Researcher: The target is an RHS repeat domain-containing protein from an unclassified Snodgrassella, possibly just one domain of it.

Target sequence: NLTSITNAIGNSSKYQYNAAGQLIGATLPDGRQEYYNVNAAGQLQSYTDPAGHTTRYRRDQRGLVHTRIDAAGRQLGFSYDAYGRLT

Starting nanobody: QVQLVESGGGLVQAGGTLKLSCAASGSISSSRIMAWYRQAPGKQRELVASISSYGYTDYADSVKGRFTISKDNAENTLYLRMNSLKPEDTAVYYCKAIYLDPLGLPYYWGQGTQVTVSS

Structure prediction before any mutation:
């Protein structure tokens, strides 16, 4: 179900890409902005919502997220088995 | 894991219509953006059309008014309906799905389907 706001107003979100073609941002229908930081492999390093709150992700040597850090600095840990599955 | 498989390409005369499909092996309802890209010989891959999780669509200027992107979450399929095709639309068309789920892969590409528009 598409949002009725977009259809009624005719607004559309706009997307921003870096030189490598990776998505790094979006302009929402109300004109506010989201930001995404990605590493060279295209994996999400941070997400900044339209209110300016940034969530960051730290990854292990396999590229798997081991820590999420919210805008308040609170940390959530993740662990994985040998196949890369969350435990 | 998500696999994307494009179909519906082929040879068509200028002015014709094609509908491309991109079947996903996993759910597309959680993707942030799904998009069609194309790459003509000797050119850089370019964005053709995208559809966001908000339902918003965007199109390259060269295809506005002629192409329509849509998706069917229940069928896990992305579509591109291409009307009024021109020889300049000749390219390999790729499906891309972008997930902002940091615990999975950031994006997936299909293998591509060839569209050739003859004059």
């Amino acid at each position: 179900n598409l949002t009725s706001i977009t259809n009624a107003i005719g607004n559309s979100s706009k997307y921003q890409y870096n030189a490598a073609g990776q998505l790094i941002g979006a302009t929402l229908p109300d004109g506010r902005q989201e930001y995404y930081n990605v590493n060279a492999a295209g994996q999400l390093q941070s997400y900044t919502d339209p209110a300016g709150h940034t969530t960051r992700y730290r990854r292990d040597q396999r590229g798997l997220v081991h820590t999420r850090i919210d805008a308040a600095g609170r940390q959530l840990g993740f662990s994985y088995d040998a196949y890369g599955r969350l435990t | 894991q998500v696999q994307l498989v494009e179909s519906g390409g082929g040879l068509v005369q200028a002015g014709g219509t094609l509908k491309l499909s991109c079947a996903a092996s996993g759910s597309i309802s959680s993707s942030r953006i799904m998009a069609w890209y194309r790459q003509a010989p000797g050119k850089q891959r370019e964005l053709v059309a995208s559809i966001s999780s908000y339902g918003y669509t965007d199109y390259a200027d060269s295809v506005k008014g002629r192409f329509t992107i849509s998706k069917d979450n229940a069928e896990n399929t992305l579509y591109l309906r291409m009307n009024s095709l021109k020889p300049e639309d000749t390219a390999v068309y790729y499906c891309k799905a972008i997930y902002l789920d940091p615990l999975g892969l950031p994006y997936y590409w299909g293998q591509g389907t060839q569209v050739t528009v003859s004059s």

What is the site like?

Modeller: It is a tyrosine-rich surface of strands and loops. Every structure and outcome here is computed rather than measured. Numbering runs sequentially along each chain, not by an antibody scheme.

At the start, the binder's CDR1 and CDR2 loops sit around target Tyr15 and Glu34, while CDR3 reaches across target Tyr36, Leu44, Val65 and Phe78. Each variant is compared with the best design so far, the reference.

Researcher: Do the binder substitutions S52D and P106G together damage binding?

Modeller: They don't; predicted binding improves, and both carry forward. In CDR2, Asp52 keeps serine's hydrogen bond to target Tyr15 and adds one to target Ser13, as suits a carboxylate among hydroxyls. In CDR3, Gly106 gives up proline's packing on target Gly42 and Gln43. The binder shifts, bringing its Leu105 onto target Tyr36 and Leu44. Neither substitution can be credited alone.

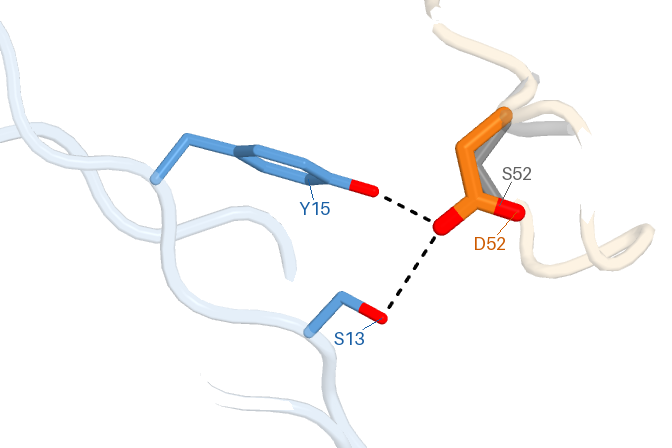
S52D near target Ser13 and Tyr15, with the old binder laid onto the new pose (old side chain gray, new orange, target residues blue). Dashes in these pictures mark polar contacts in a single prediction; a bond that most other predictions lack is treated as absent in the text.

Researcher: Tell me plainly whether combining Y54E, Y56L and L105M helps or harms.

Modeller: It harms predicted binding severely. In the reference, CDR2's Tyr54 hydrogen-bonds to target Glu34, its Tyr56 rests on target Pro29, and CDR3's Leu105 covers target Tyr36 and Leu44. A glutamate might repel target Glu34, but the variant cannot be placed reliably, so the cause is uncertain.

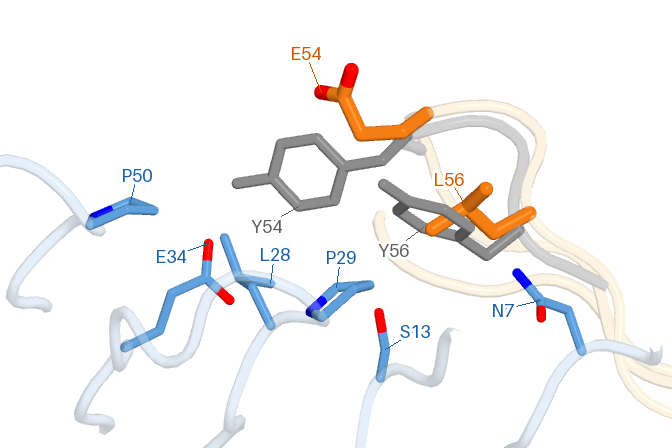
Y56L and Y54E laid onto the earlier pose, near target Leu28, Pro29 and Glu34.

Researcher: Does the P102L variant bind more tightly than the reference?

Modeller: Yes, it is predicted to, and it becomes the reference. Proline at this CDR3 position only grazes the target, whereas leucine settles against target Arg68, Leu76 and Phe78. Its longer nonpolar side chain probably fills space that proline cannot reach.

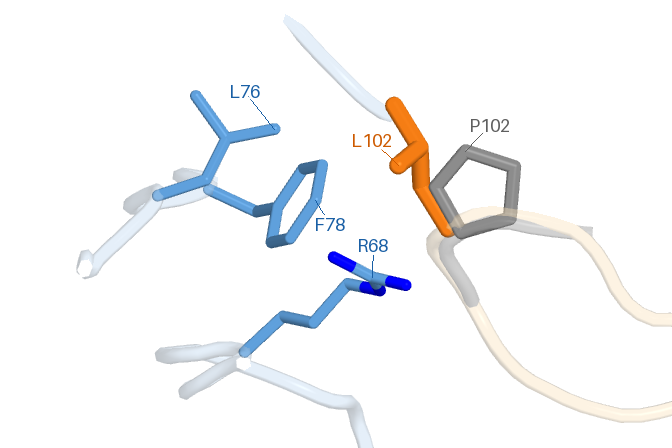
P102L with target Arg68, Leu76 and Phe78.

Researcher: Is the Y107L variant a stronger binder?

Modeller: No, it is modelled as far weaker. CDR3's Tyr107 lies against target Gln22 and hydrogen-bonds to the backbone of target Leu23. Leucine makes no lasting contact, presumably because it has neither the ring nor the hydroxyl.

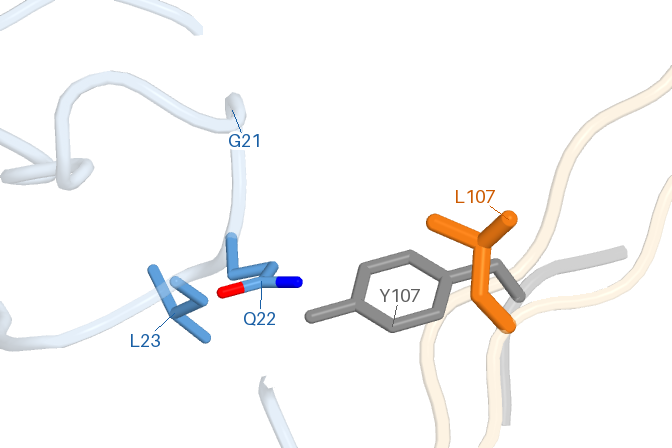
Y107L with target Gly21, Gln22 and Leu23.

Researcher: In which direction does R32K push binding?

Modeller: Upward, by prediction, so it is kept. In CDR1, lysine preserves arginine's salt bridge with target Glu34, while the hydrogen bond moves from target Tyr36 to Tyr47. The smaller charged group may fit better among these side chains.

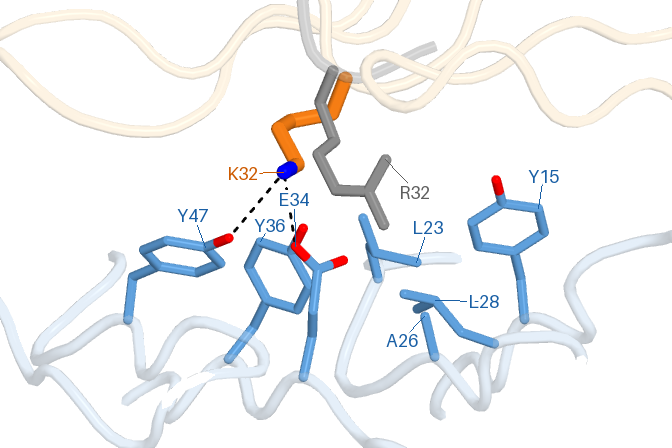
R32K with target Glu34, Tyr36 and Tyr47.

Researcher: Is G104S tolerated without loss of affinity?

Modeller: No, much predicted affinity is lost. CDR3's Gly104 only brushes target Leu44 and Tyr57, and serine brushes just the former. Meanwhile, binder Leu102 comes off target Leu76. Glycine may permit a loop shape that a side chain disturbs.

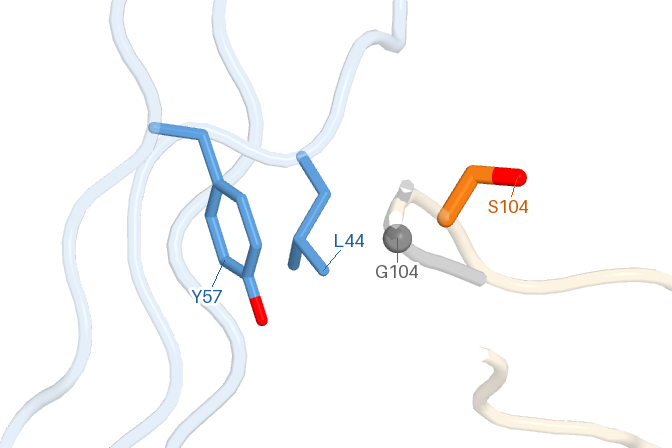
G104S with target Leu44 and Tyr57.

Researcher: Assess whether I33T, Y54F and L102M together damage binding.

Modeller: They do; computed binding suffers badly. In CDR1, Thr33 keeps isoleucine's contact with target Tyr15 but loses target Leu23. Binder Phe54 lacks the hydroxyl that bonds to target Glu34, and binder Met102 loses target Leu76. Any of these losses could contribute.

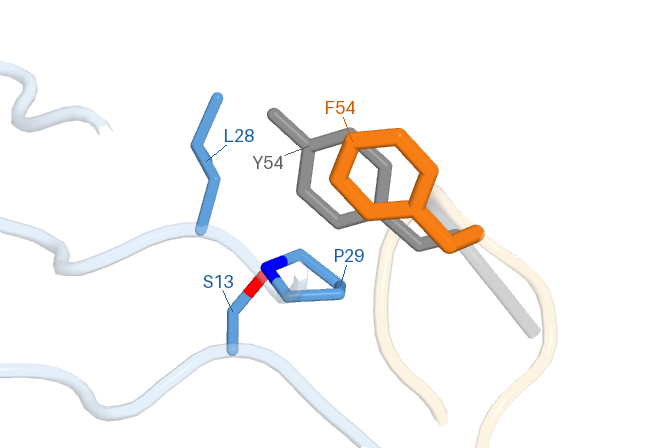
Y54F near target Ser13, Leu28 and Pro29, with the old binder laid onto the new pose.

Researcher: Does D58E with L100F help or harm?

Modeller: It harms predicted binding. In CDR2, Asp58 touches target Ser12, while glutamate finds no stable partner. In CDR3, Phe100 adds target Tyr36 to leucine's contact with target Tyr47. Binder Tyr54 also loses its packing on target Leu28 and its hydrogen bond to target Glu34, so the losses may outweigh the added aromatic contact.

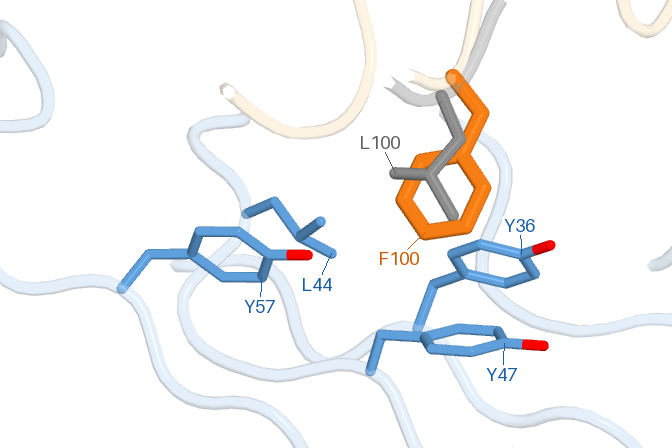
L100F with target Tyr36, Leu44, Tyr47 and Tyr57.

Researcher: Does the I33V variant hold the target more tightly?

Modeller: No; modelled binding is weaker. Valine, a carbon shorter, still meets target Tyr15 but trades target Leu23 for Leu2. Threonine loses the same contact, which suggests that isoleucine's reach to target Leu23 matters.

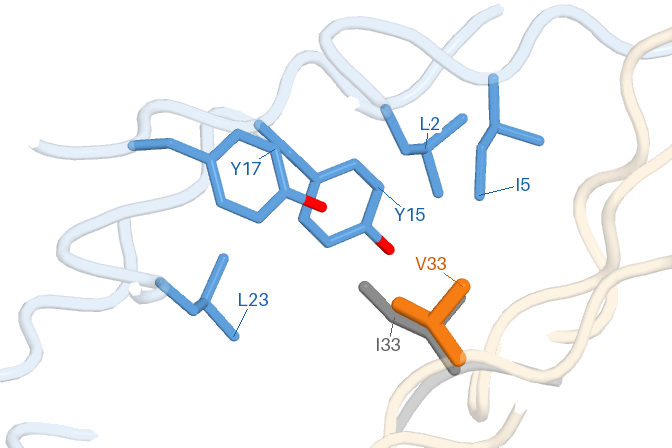
I33V with target Leu2, Tyr15 and Leu23.

Researcher: Is the L103S variant stronger than the reference?

Modeller: No, it is predicted to be weaker. CDR3's Leu103 nestles against target Val65 and Phe78. Serine gives that up, and binder Leu102 leaves target Arg68 and Leu76 for Leu86. A new hydrogen bond from serine's backbone to target Arg59 apparently cannot replace the hydrophobic packing.

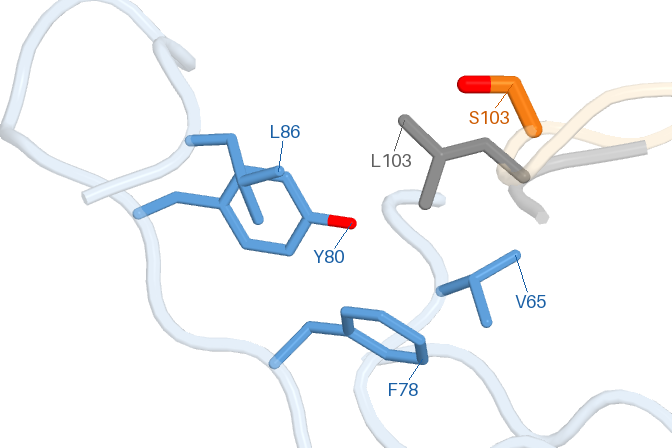
L103S with target Val65, Phe78, Tyr80 and Leu86.

Researcher: Which way does Y54W move binding?

Modeller: Downward, in the prediction. Binder Tyr54 contacts target Leu28, Glu34 and Pro50, and tryptophan retains only the first. The bulkier ring seems a poorer fit in this pose, and the hydrogen bond to target Glu34 is gone.

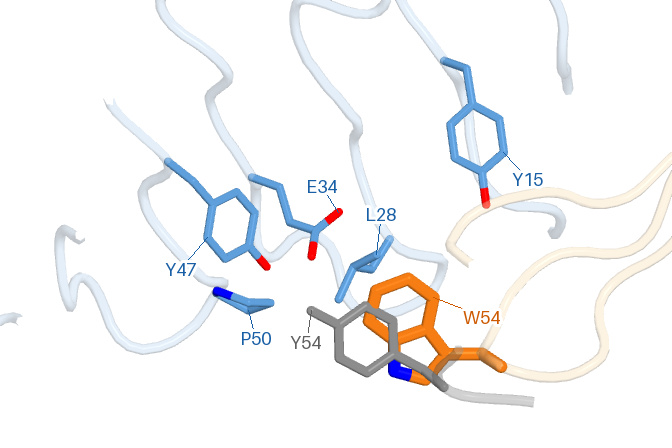
Y54W with target Leu28, Glu34 and Pro50.

Researcher: Are S31A, D58E and L100F tolerated together?

Modeller: Yes, and predicted affinity even improves, so all three enter the reference. The pose shifts. Binder Glu58 now meets target Ser4 and Lys14 and hydrogen-bonds to the backbone of target Tyr15, while binder Phe100 spreads over target Tyr36, Leu44 and Tyr47. Binder Lys32 switches its hydrogen bond to target Tyr36, and binder Tyr54 disengages.

Only S31A separates this from the weaker D58E and L100F variant, so it matters in this combination. Yet neither serine nor alanine at that CDR1 position holds a target contact, so the contacts don't explain its effect.

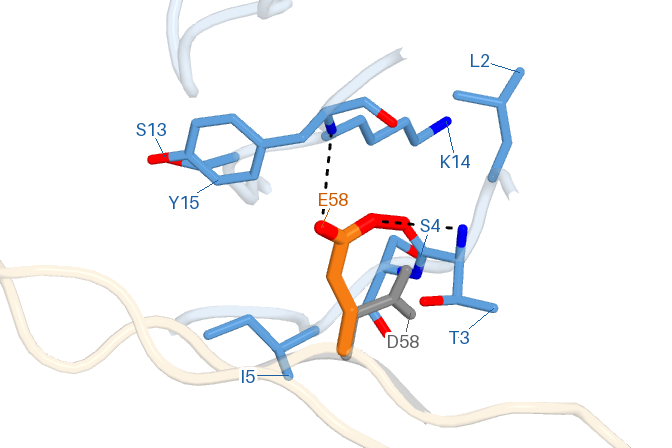
D58E near target Ser4, Lys14 and Tyr15, with the old binder laid onto the new pose.

Researcher: Does Y54D damage binding?

Modeller: It doesn't; predicted binding is about the same, and the reference stands. Binder Tyr54 now has no firm contact to lose, and aspartate only skims target Lys14. As the pose moves, binder Asp52 gains a salt bridge to that lysine but loses its hydrogen bond to target Ser13. Such exchanges may cancel out.

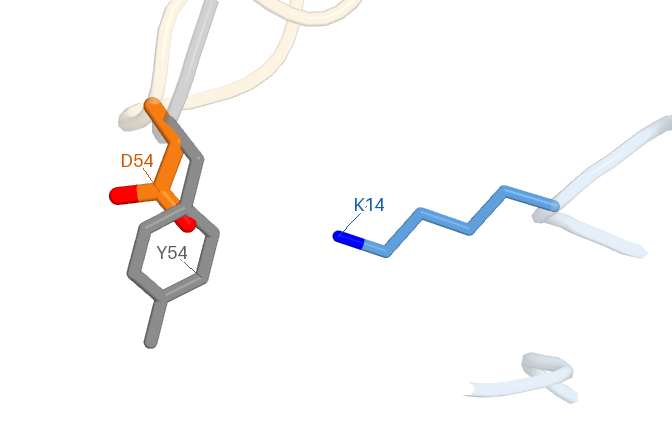
Y54D with target Lys14.

Researcher: Tell me whether Y59Q with G104Y helps or harms.

Modeller: It harms computed binding greatly. CDR2's Tyr59 loses a faint contact with target Thr3, and binder Tyr104 finds no lasting partner. Binder Glu58 also lets go of target Lys14 and Tyr15. This fits a need for glycine in the CDR3 loop, though Y59Q may share the blame.

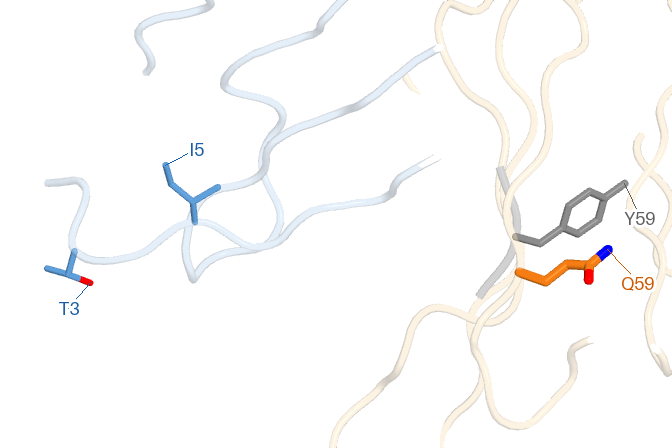
Y59Q with target Thr3 and Ile5.

Researcher: Does the G106A variant bind more tightly than the reference?

Modeller: Yes, tighter binding is predicted, and the substitution is kept. Neither residue makes a persistent target contact, so the contacts offer no explanation. Alanine might steady CDR3 by restricting its backbone, but that is conjecture.

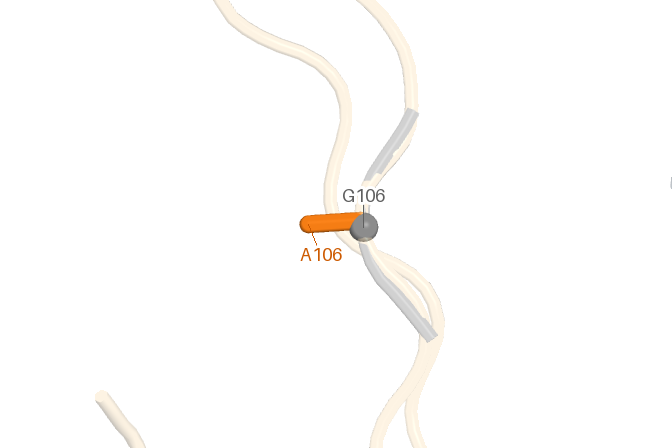
G106A, with no target residue close enough to draw.

Researcher: Is the variant with F100Y, L103F and G104R a stronger binder?

Modeller: No, it is predicted to be far weaker. In the reference, binder Phe100 lies on target Tyr36 and Tyr47, and binder Leu103 on target Val65 and Phe78. Enlarging both while replacing the neighbouring glycine could crowd or reshape CDR3, but with no trustworthy placement of the variant, the cause stays open.

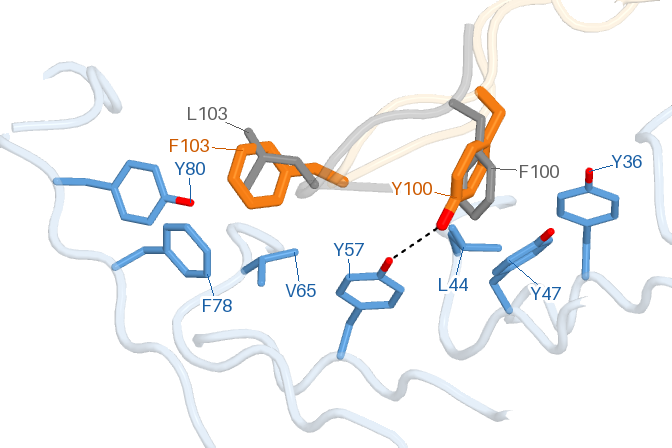
L103F and F100Y with target Tyr36, Tyr47, Val65 and Phe78.

Researcher: Which design is best overall?

Modeller: The one carrying S31A, R32K, S52D, D58E, L100F, P102L and P106A relative to the start. It is predicted to bind far better than the starting nanobody, and its interface is modelled with confidence.

Final sequence: QVQLVESGGGLVQAGGTLKLSCAASGSISSAKIMAWYRQAPGKQRELVASIDSYGYTEYADSVKGRFTISKDNAENTLYLRMNSLKPEDTAVYYCKAIYFDLLGLAYYWGQGTQVTVSS

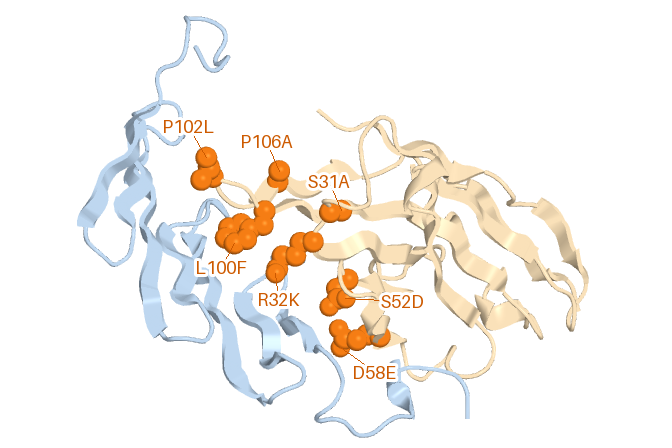
The whole final complex, with the target pale blue, the binder pale orange and side chains that differ from the start as orange spheres.

Researcher: What does this target want from a binder?

Modeller: The predictions favor polar anchors in CDR1 and CDR2. Binder Lys32 offers a positive charge to target Glu34, and the acidic binder residues Asp52 and Glu58 engage the stretch from target Ser13 to Tyr15. Beside them, binder Ile33 supplies a hydrophobic side chain long enough to reach target Leu23.

In CDR3, they favor nonpolar packing: binder Phe100 on target Tyr36 and Tyr47, and leucines at 102, 103 and 105 against target Arg68, Phe78 and Leu44 respectively. Binder Tyr107 adds a hydrogen bond to the target's backbone. The support for binder Asp52, Glu58 and Phe100 comes only from combinations, and the last two are favored only alongside Ala31.

The predictions argue against shortening binder Ile33, making Leu103 polar, or swapping Tyr107 for leucine. Binder Tyr54 appears sensitive only while the pose engages it. Even positions with little or no contact count: the predictions favor alanine at binder position 106, and every variant that replaces binder Gly104 is expected to bind far more weakly.